# Fitting a nanobody to a helical site on a DUF2164 protein

A helical surface that mixes phenylalanines with glutamates and other polar residues poses a chemical problem: a binder must cover the nonpolar groups without stranding charges or hydrogen-bonding groups away from water. Here that surface belonged to a DUF2164 domain-containing protein from Bacillota, and the binder was a nanobody (VHH).

Target sequence: MKAIELGNELKQDAIGSIKRFFQQERDEELSDFQAATILEFILAELAPPIYNQALADAHTLMSKQIEELYGLQKYPRSSLERLKK

Starting nanobody: QVQLVESGGGSVQAGGSLRLSCAASGSLFSLDIMGWFRQAPGKEREGVAALLIRSGVIYYADSVKGRFTVSLDNAKNTVYLQMNSLKPEDTALYYCAAMTLISLIRNGNGPDSYWGQGTQVTVSA

The two are predicted to dock like this:
């Protein structure tokens, strides 16, 4: 399975957030190495099911929009008369 | 339960190369990372590289990225650290370690952290 990757700016933001969490909630100063290793663990082991759920939700939304496009379909007059029955 | 034995340390001139080996005995199944740490005299121990055991993803400290490479031989249960373009600031006692993510957060202090005895790497100018 292809690993989920963050761009460098987002990755640094995530590392910073992890460091702030441990400083604020646990009064612990994490090194960049510790925080980045935690992030790689999250991306490798926790992120895939989250990513796949988001993909499934998007698929559902797009399928619904595609069905609504068919509601714009124009019917011949004879077909509309059959539906009135 | 898990035992780690490092080898391959030594002295080398700046610009040289060394390859460290870490042979593991016992099961690593319940652990999260296996990696290399180093400690220079008068400094705190620092992480060099971490291999995430289940995914195989490797993270490198910025100070060694591009110069050091980790590889794994599953058949021998051995992790290697290839160190190229060595600099005097790489001089340190190098440790192989395997641990849970929780133990990593606690700086390798915990019941689920396993450490080798260390192998000395000395890089002369």
């Amino acid at each position: 399975m292809k690993a989920i990757e963050l761009g460098n700016e987002l990755k640094q933001d995530a590392i910073g957030s992890i460091k702030r969490f441990f400083q604020q909630e646990r009064d612990e100063e994490l090194s960049d190495f510790q925080a980045a290793t935690i992030l790689e663990f999250i991306l490798a082991e926790l992120a895939p099911p989250i990513y796949n759920q988001a993909l499934a939700d998007a698929h559902t939304l797009m399928s619904k929009q595609i069905e609504e496009l068919y509601g714009l379909q124009k019917y011949p007059r004879s077909s509309l008369e059959r539906l009135k029955k | 339960q898990v035992q780690l034995v490092e080898s391959g340390g030594g002295s080398v001139q700046a610009g040289g190369s060394l390859r460290l080996s870490c042979a593991a005995s016992g099961s690593l199944f319940s652990l999260d990372i296996m990696g290399w740490f180093r400690q220079a005299p008068g400094k705190e121990r620092e992480g060099v590289a971490a291999l995430l055991i289940r995914s195989g993803v490797i993270y490198y400290a910025d100070s060694v990225k591009g110069r050091f490479t980790v590889s794994l031989d599953n058949a021998k249960n051995t992790v290697y650290l290839q160190m190229n373009s060595l600099k005097p600031e790489d001089t340190a006692l190098y440790y192989c370690a395997a641990m849970t993510l929780i133990s990593l957060i606690r700086n390798g202090n915990g019941p689920d952290s396993y450490w080798g005895q260390g192998t000395q790497v000395t890089v002369s100018a």

All structures were computed, and the effect of each substitution was inferred from those predictions rather than measured. Residues are numbered sequentially along each chain, not by an antibody scheme.

In the starting model, the binder's CDR2 lay against target F33, A36, E40, F41 and E45, while CDR3 met target F22, Q34, T37, I38 and F41. Each mutant was made from the current lead, initially this design, and replaced it only if predicted to bind better.

## 1. A50R+L104K

Carrying A50R+L104K, the binder was predicted to bind far worse than the current lead. A50 in CDR2 had packed against target F33, and L104 in CDR3 against target Q34 and T37. No reliable binding mode emerged, perhaps because long, charged side chains were costly to bury there.

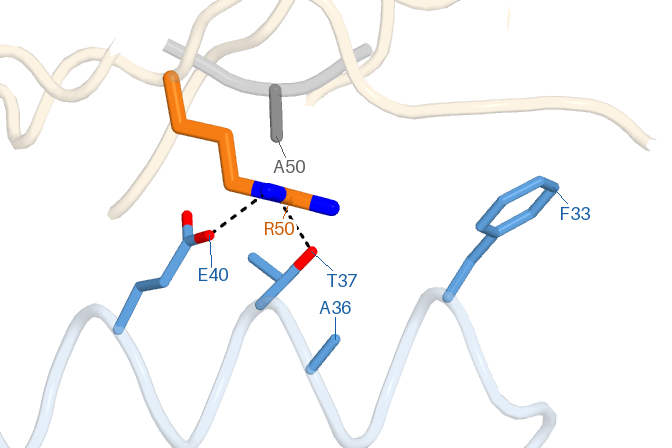
A50R is shown with the old side chain in gray, the new one in orange, and target F33, A36, T37 and E40 in blue. These views use one predicted model apiece and draw its polar contacts as dashes; some don't hold up in repeat predictions, and the text doesn't count them.

## 2. S30G+S103A+D112Y

In the S30G+S103A+D112Y mutant, predicted recognition of the target was essentially intact. Binder positions 30 and 103 made no consistent contact before or after. Y112 in CDR3 newly packed against target Q34 and hydrogen-bonded to target T37, but the binder shifted and its L104 lost hold of those same residues. The gains and losses may have cancelled.

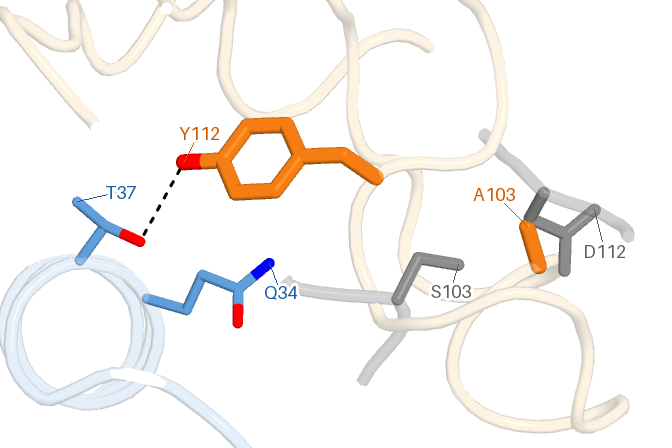
D112Y and S103A appear with target Q34 and T37, the old binder overlaid on the new pose.

## 3. L104F+N107G

The predicted effect of L104F+N107G was that binding became neither stronger nor weaker. F104 kept the leucine's contacts and also reached target F33, while G107 gave up the asparagine's hydrogen bond to target Q34. One change may have offset the other.

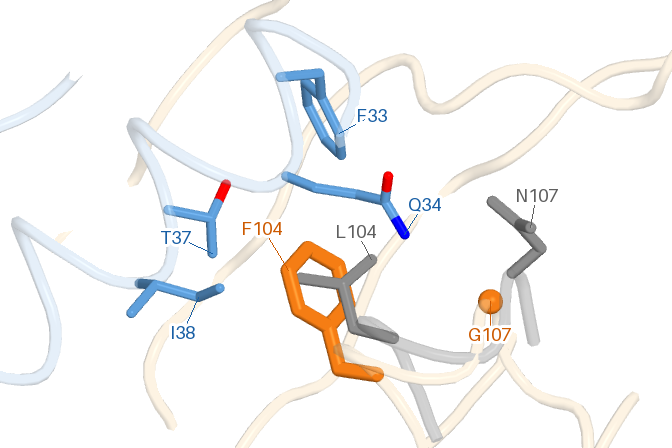
L104F and N107G are shown with target F33, Q34, T37 and I38.

## 4. A50L+R54F+L104M

After A50L+R54F+L104M, predicted affinity was greatly reduced. The substitutions enlarged binder position 50 beside target F33, removed the salt bridge from binder R54 to target E45, and altered the side chain over target Q34 and T37. The complex was too uncertain to show which mattered most.

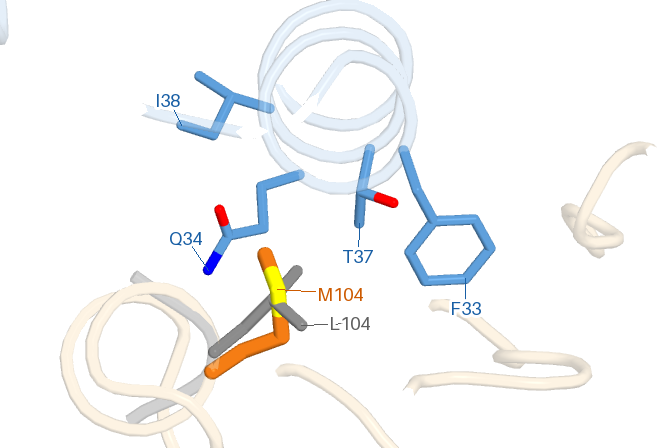
L104M is shown with target F33, Q34, T37 and I38.

## 5. R106K

R106K rendered the modelled binder neither more nor less potent. The CDR3 arginine had lain near the like charge of target R26, whereas lysine found no regular partner. Any repulsion relieved was apparently unimportant.

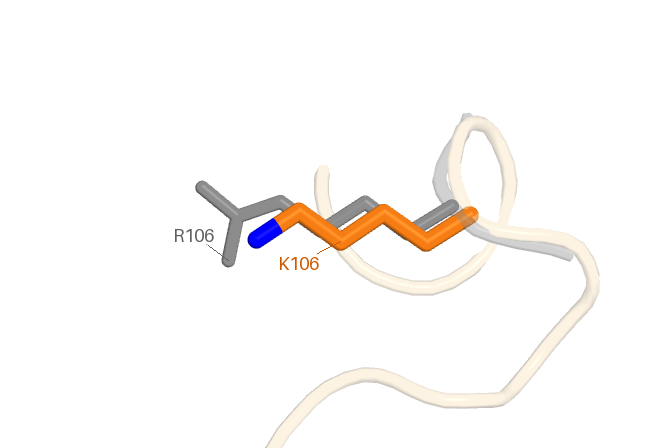
R106K is shown with no target residue near enough to draw.

## 6. A50Q+R54Y

As predicted, binding with A50Q+R54Y would be much weaker. Alanine's contact with target F33 and arginine's salt bridge to target E45 gave way to an ill-defined complex. Each larger residue at binder position 50 had accompanied a large loss, suggesting limited room, but none was tested alone.

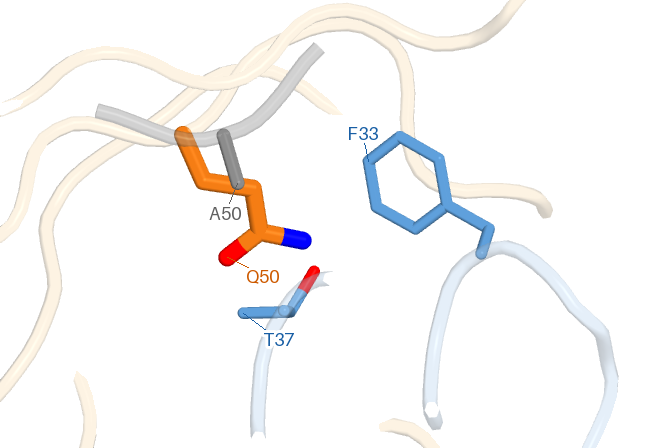
A50Q is shown with target F33 and T37.

## 7. Y59S+L104W+R106K

Carrying Y59S+L104W+R106K, the binder was predicted to bind better, and it became the current lead. W104 spread across target F33, Q34, T37 and I38, keeping its backbone hydrogen bond to target Q34 and adding a bond to that residue's backbone. An indole offers both a broad face and an NH donor, a plausible match for this partly polar patch.

In CDR2, S59 traded tyrosine's packing against target F33, A36 and E40 for a hydrogen bond to target T37. Binder K106 formed a salt bridge with target E28, while binder N107 lost its bond to target Q34. Since R106K alone had been neutral, the gain probably required at least one of the other substitutions.

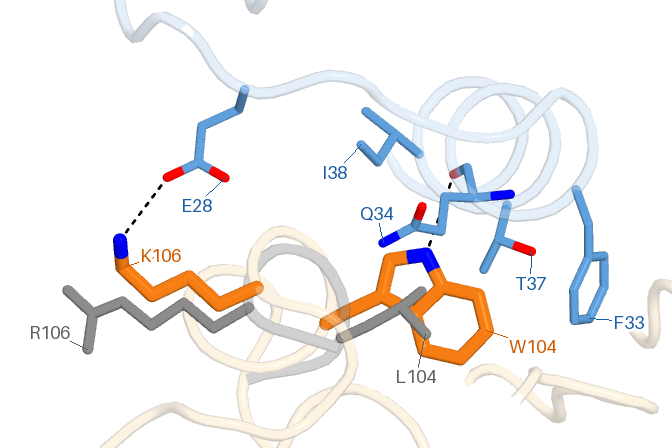
L104W and R106K are shown with target E28, F33, Q34, T37 and I38.

## 8. R54T

In the R54T mutant, predicted recognition was poorer. Threonine in CDR2 still touched target E45 but could not form arginine's salt bridge. This single substitution suggested that the charge pairing contributed more than contact alone.

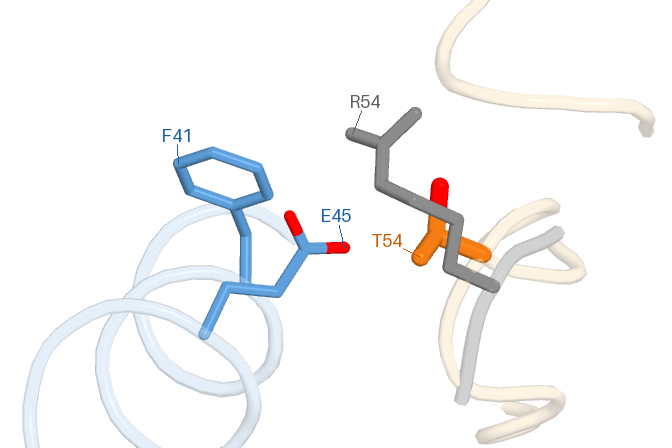
R54T is shown with target F41 and E45.

## 9. D32L+L52M+W104I

The expected effect of D32L+L52M+W104I was much weaker binding. D32 in CDR1 had touched target F41, and L52 in CDR2 target E40 and F41. Isoleucine lacked the breadth and NH donor of binder W104, but without a dependable structure the loss could not be assigned.

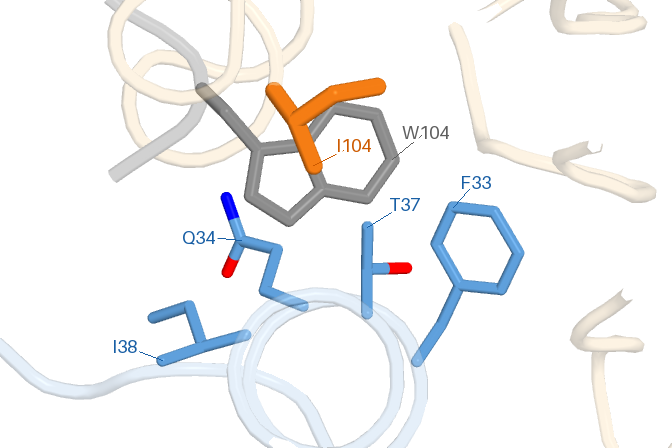
W104I is shown with target F33, Q34, T37 and I38.

## 10. R54G+W104L

After R54G+W104L, computed affinity fell sharply, and the binder could not be placed with confidence. Both the charge paired with target E45 and the ring spanning target F33 to I38 were gone, losses that probably compounded each other.

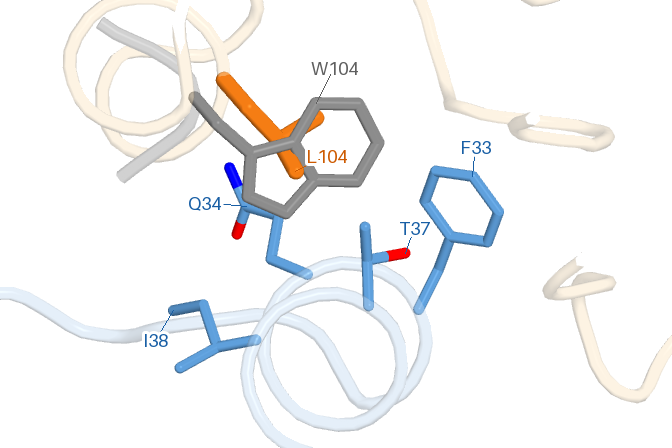
W104L is shown with target F33, Q34, T37 and I38.

## 11. D32M+L101T+W104H

D32M+L101T+W104H rendered the binder far less potent in the prediction, with no trustworthy arrangement. Binder D32 and L101 had both met target F41, and binder L101 and W104 had shared target I38. Smaller, more polar CDR3 residues may have covered this nonpolar surface poorly.

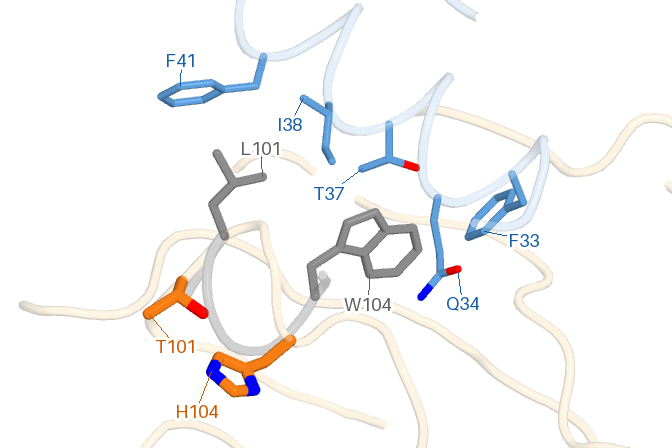
W104H and L101T are shown with target F33, Q34, T37, I38 and F41.

## 12. I33T

On this prediction, I33T would make binding much weaker. I33 in CDR1 had only grazed target T37, and the mutant gave no reliable complex, so contacts did not explain the loss. The isoleucine may have supported the binder's own loops.

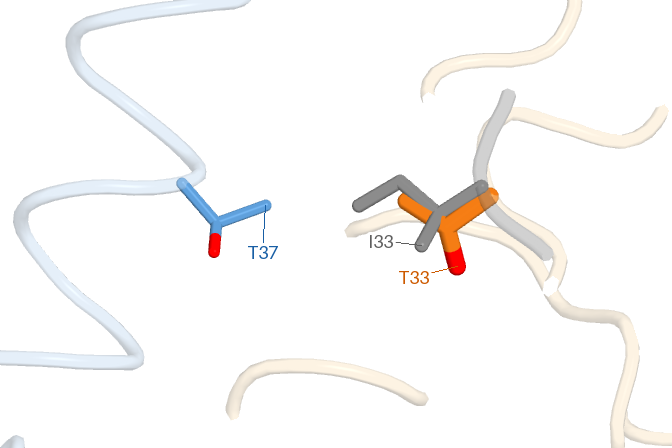
I33T is shown with target T37.

## 13. I33N+S59W

Carrying I33N+S59W, the binder was predicted to bind far worse, and its placement was uncertain. A bulky ring replaced the serine that had bonded to target T37. Given the result for I33T, however, a polar residue at binder position 33 might alone have accounted for the loss.

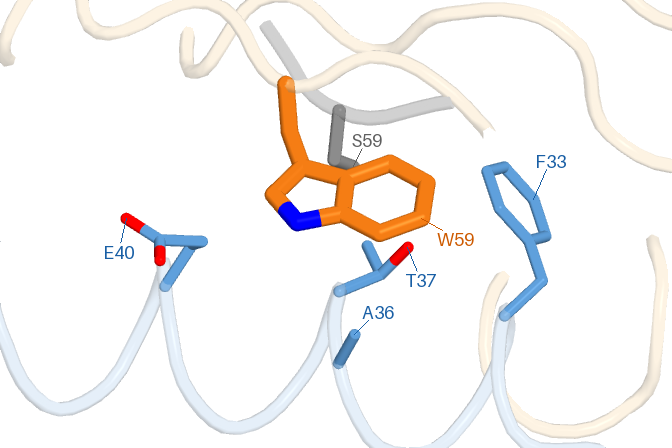
S59W is shown with target F33, A36, T37 and E40.

## 14. I58V+L101W

In the I58V+L101W mutant, predicted recognition was better, making it the current lead. W101 in CDR3 retained leucine's contacts with target I38 and F41 and extended to target T37. Binder I105 exchanged target I38 for E28, and binder D32 left target F41. Binder position 58 made no lasting contact with either side chain, so the larger ring was the likelier cause, though it was not isolated.

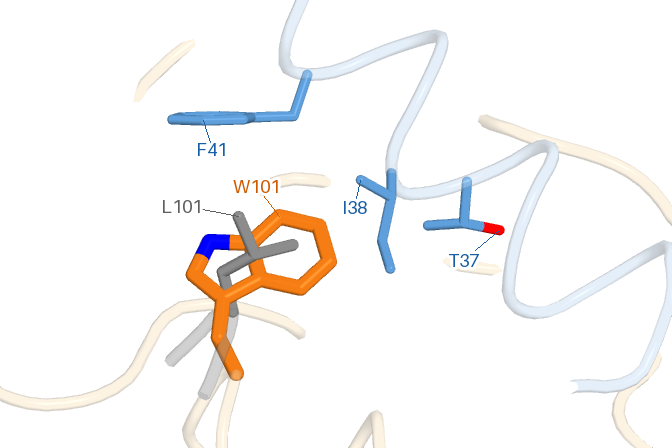
L101W is shown with target T37, I38 and F41.

## 15. S55E+S59L+N107I

The expected effect of S55E+S59L+N107I was weaker binding. E55 in CDR2 gained packing against target F41, A44 and E45 but brought a negative charge close to the last. Binder L59 touched target A36, T37 and E40 without serine's hydrogen bond, and binder position 107 still only brushed target Q34. Binder W104 also swapped its bond to the backbone of target Q34 for one to target T37. Repulsion and altered hydrogen bonding may have outweighed the added packing.

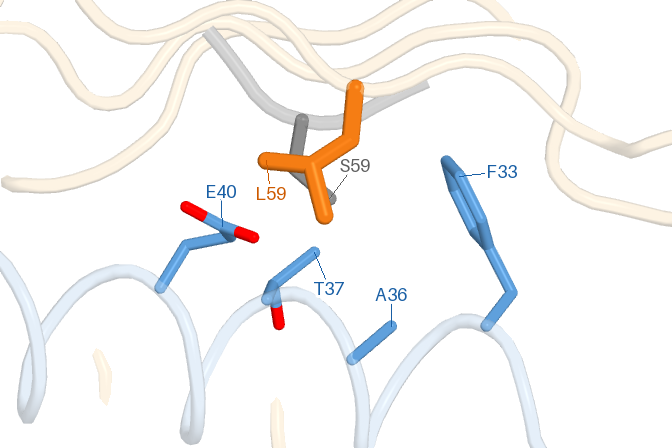
S59L is shown with target F33, A36, T37 and E40.

## 16. S59Y+W101L+W104F

After S59Y+W101L+W104F, predicted affinity was greatly reduced. Binder Y59 regained its original packing but lost the bond to target T37, and L101 held only target F41. Binder F104 lost target I38 and the bond to the backbone of target Q34. In this combination, a smaller aromatic ring apparently could not stand in for indole.

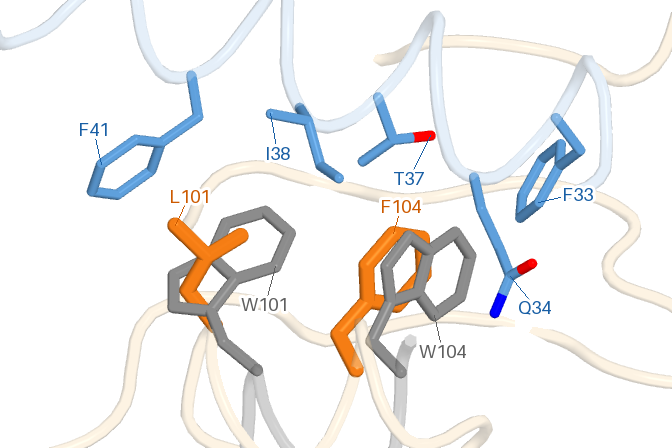
W104F and W101L are shown with target F33, Q34, T37, I38 and F41.

## 17. S59H

S59H left the modelled binder about as potent as the current lead. Histidine lost the hydrogen bond to target T37 but lay against target F33, A36, T37 and E40. Wider packing seemingly compensated, so a small side chain was not essential here.

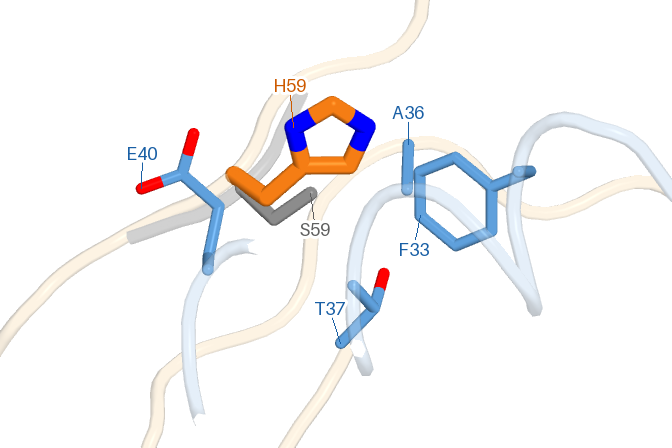
S59H is shown with target F33, A36, T37 and E40.

## 18. S59Y+W101L+W104L

On this prediction, S59Y+W101L+W104L would make binding much weaker. All three positions reverted to their starting residues and contacts, and binder K106 lost its salt bridge to target E28. This supported the joint value of the serine and both tryptophans, and suggested that the lysine's pairing depended on the surrounding interface.

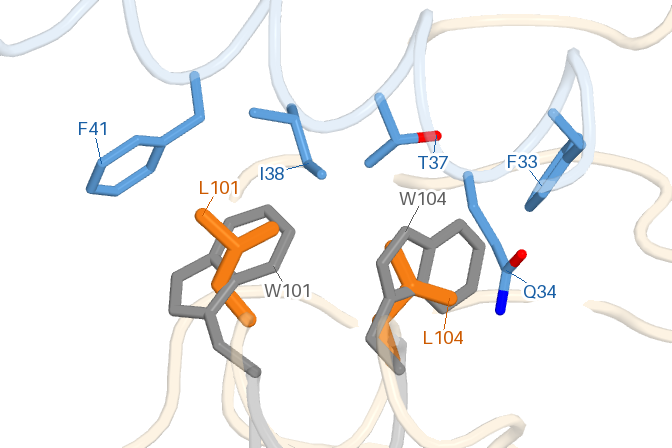
W104L and W101L are shown with target F33, Q34, T37, I38 and F41.

## 19. I102E

Carrying I102E, the binder was predicted to bind better, and it became the current lead. The CDR3 isoleucine had made no consistent contact, whereas glutamate formed a salt bridge with target R26. This new charge pair probably explained the gain, which came although binder I105 lost contact with target E28.

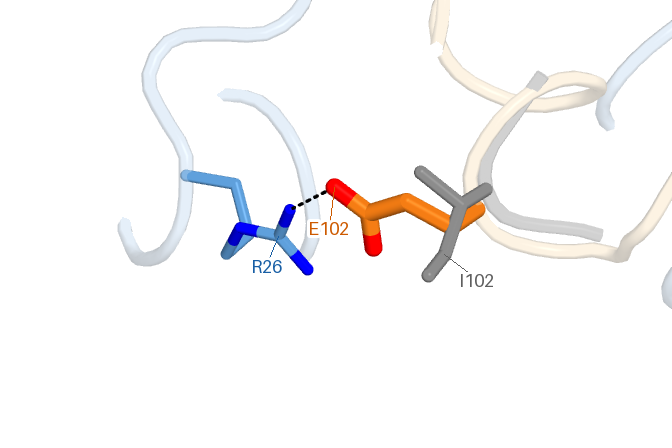
I102E is shown with target R26.

## What the predictions favored

The best design carried I58V+Y59S+L101W+I102E+L104W+R106K. It was predicted to bind far better than the starting nanobody, with moderate confidence in the modelled interface.

Final sequence: QVQLVESGGGSVQAGGSLRLSCAASGSLFSLDIMGWFRQAPGKEREGVAALLIRSGVVSYADSVKGRFTVSLDNAKNTVYLQMNSLKPEDTALYYCAAMTWESWIKNGNGPDSYWGQGTQVTVSA

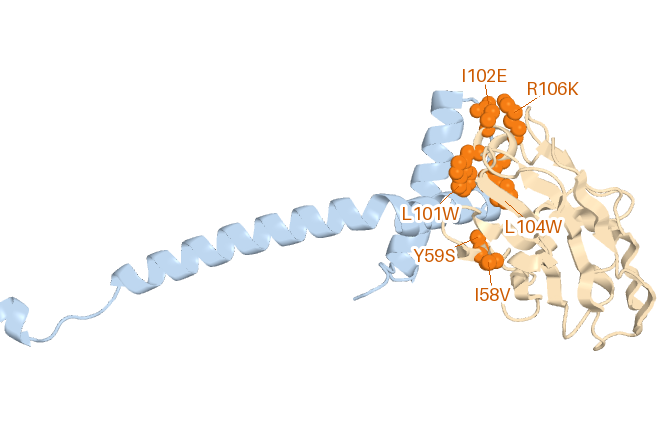
The whole final complex is shown with the target in pale blue, the binder in pale orange, and side chains that differ from the start as orange spheres.

The predictions favored broad aromatic side chains in CDR3, with W101 and W104 together covering target F33, Q34, T37, I38 and F41. Aliphatic residues flanked them: binder L52 against target E40 and F41, and binder I105 against target F22 and L30. Binder position 59 did about equally well with serine or histidine.

Around this core, complementary charges were preferred: binder E102 for target R26 and, less certainly, binder K106 for target E28. Arginine outperformed threonine at binder position 54, although its salt bridge to target E45 was not among the final model's contacts.

The predictions argued against a polar replacement for binder I33. On evidence from combined substitutions only, they also disfavored enlarging binder A50, shrinking the two tryptophans, and placing an acidic residue beside target E45.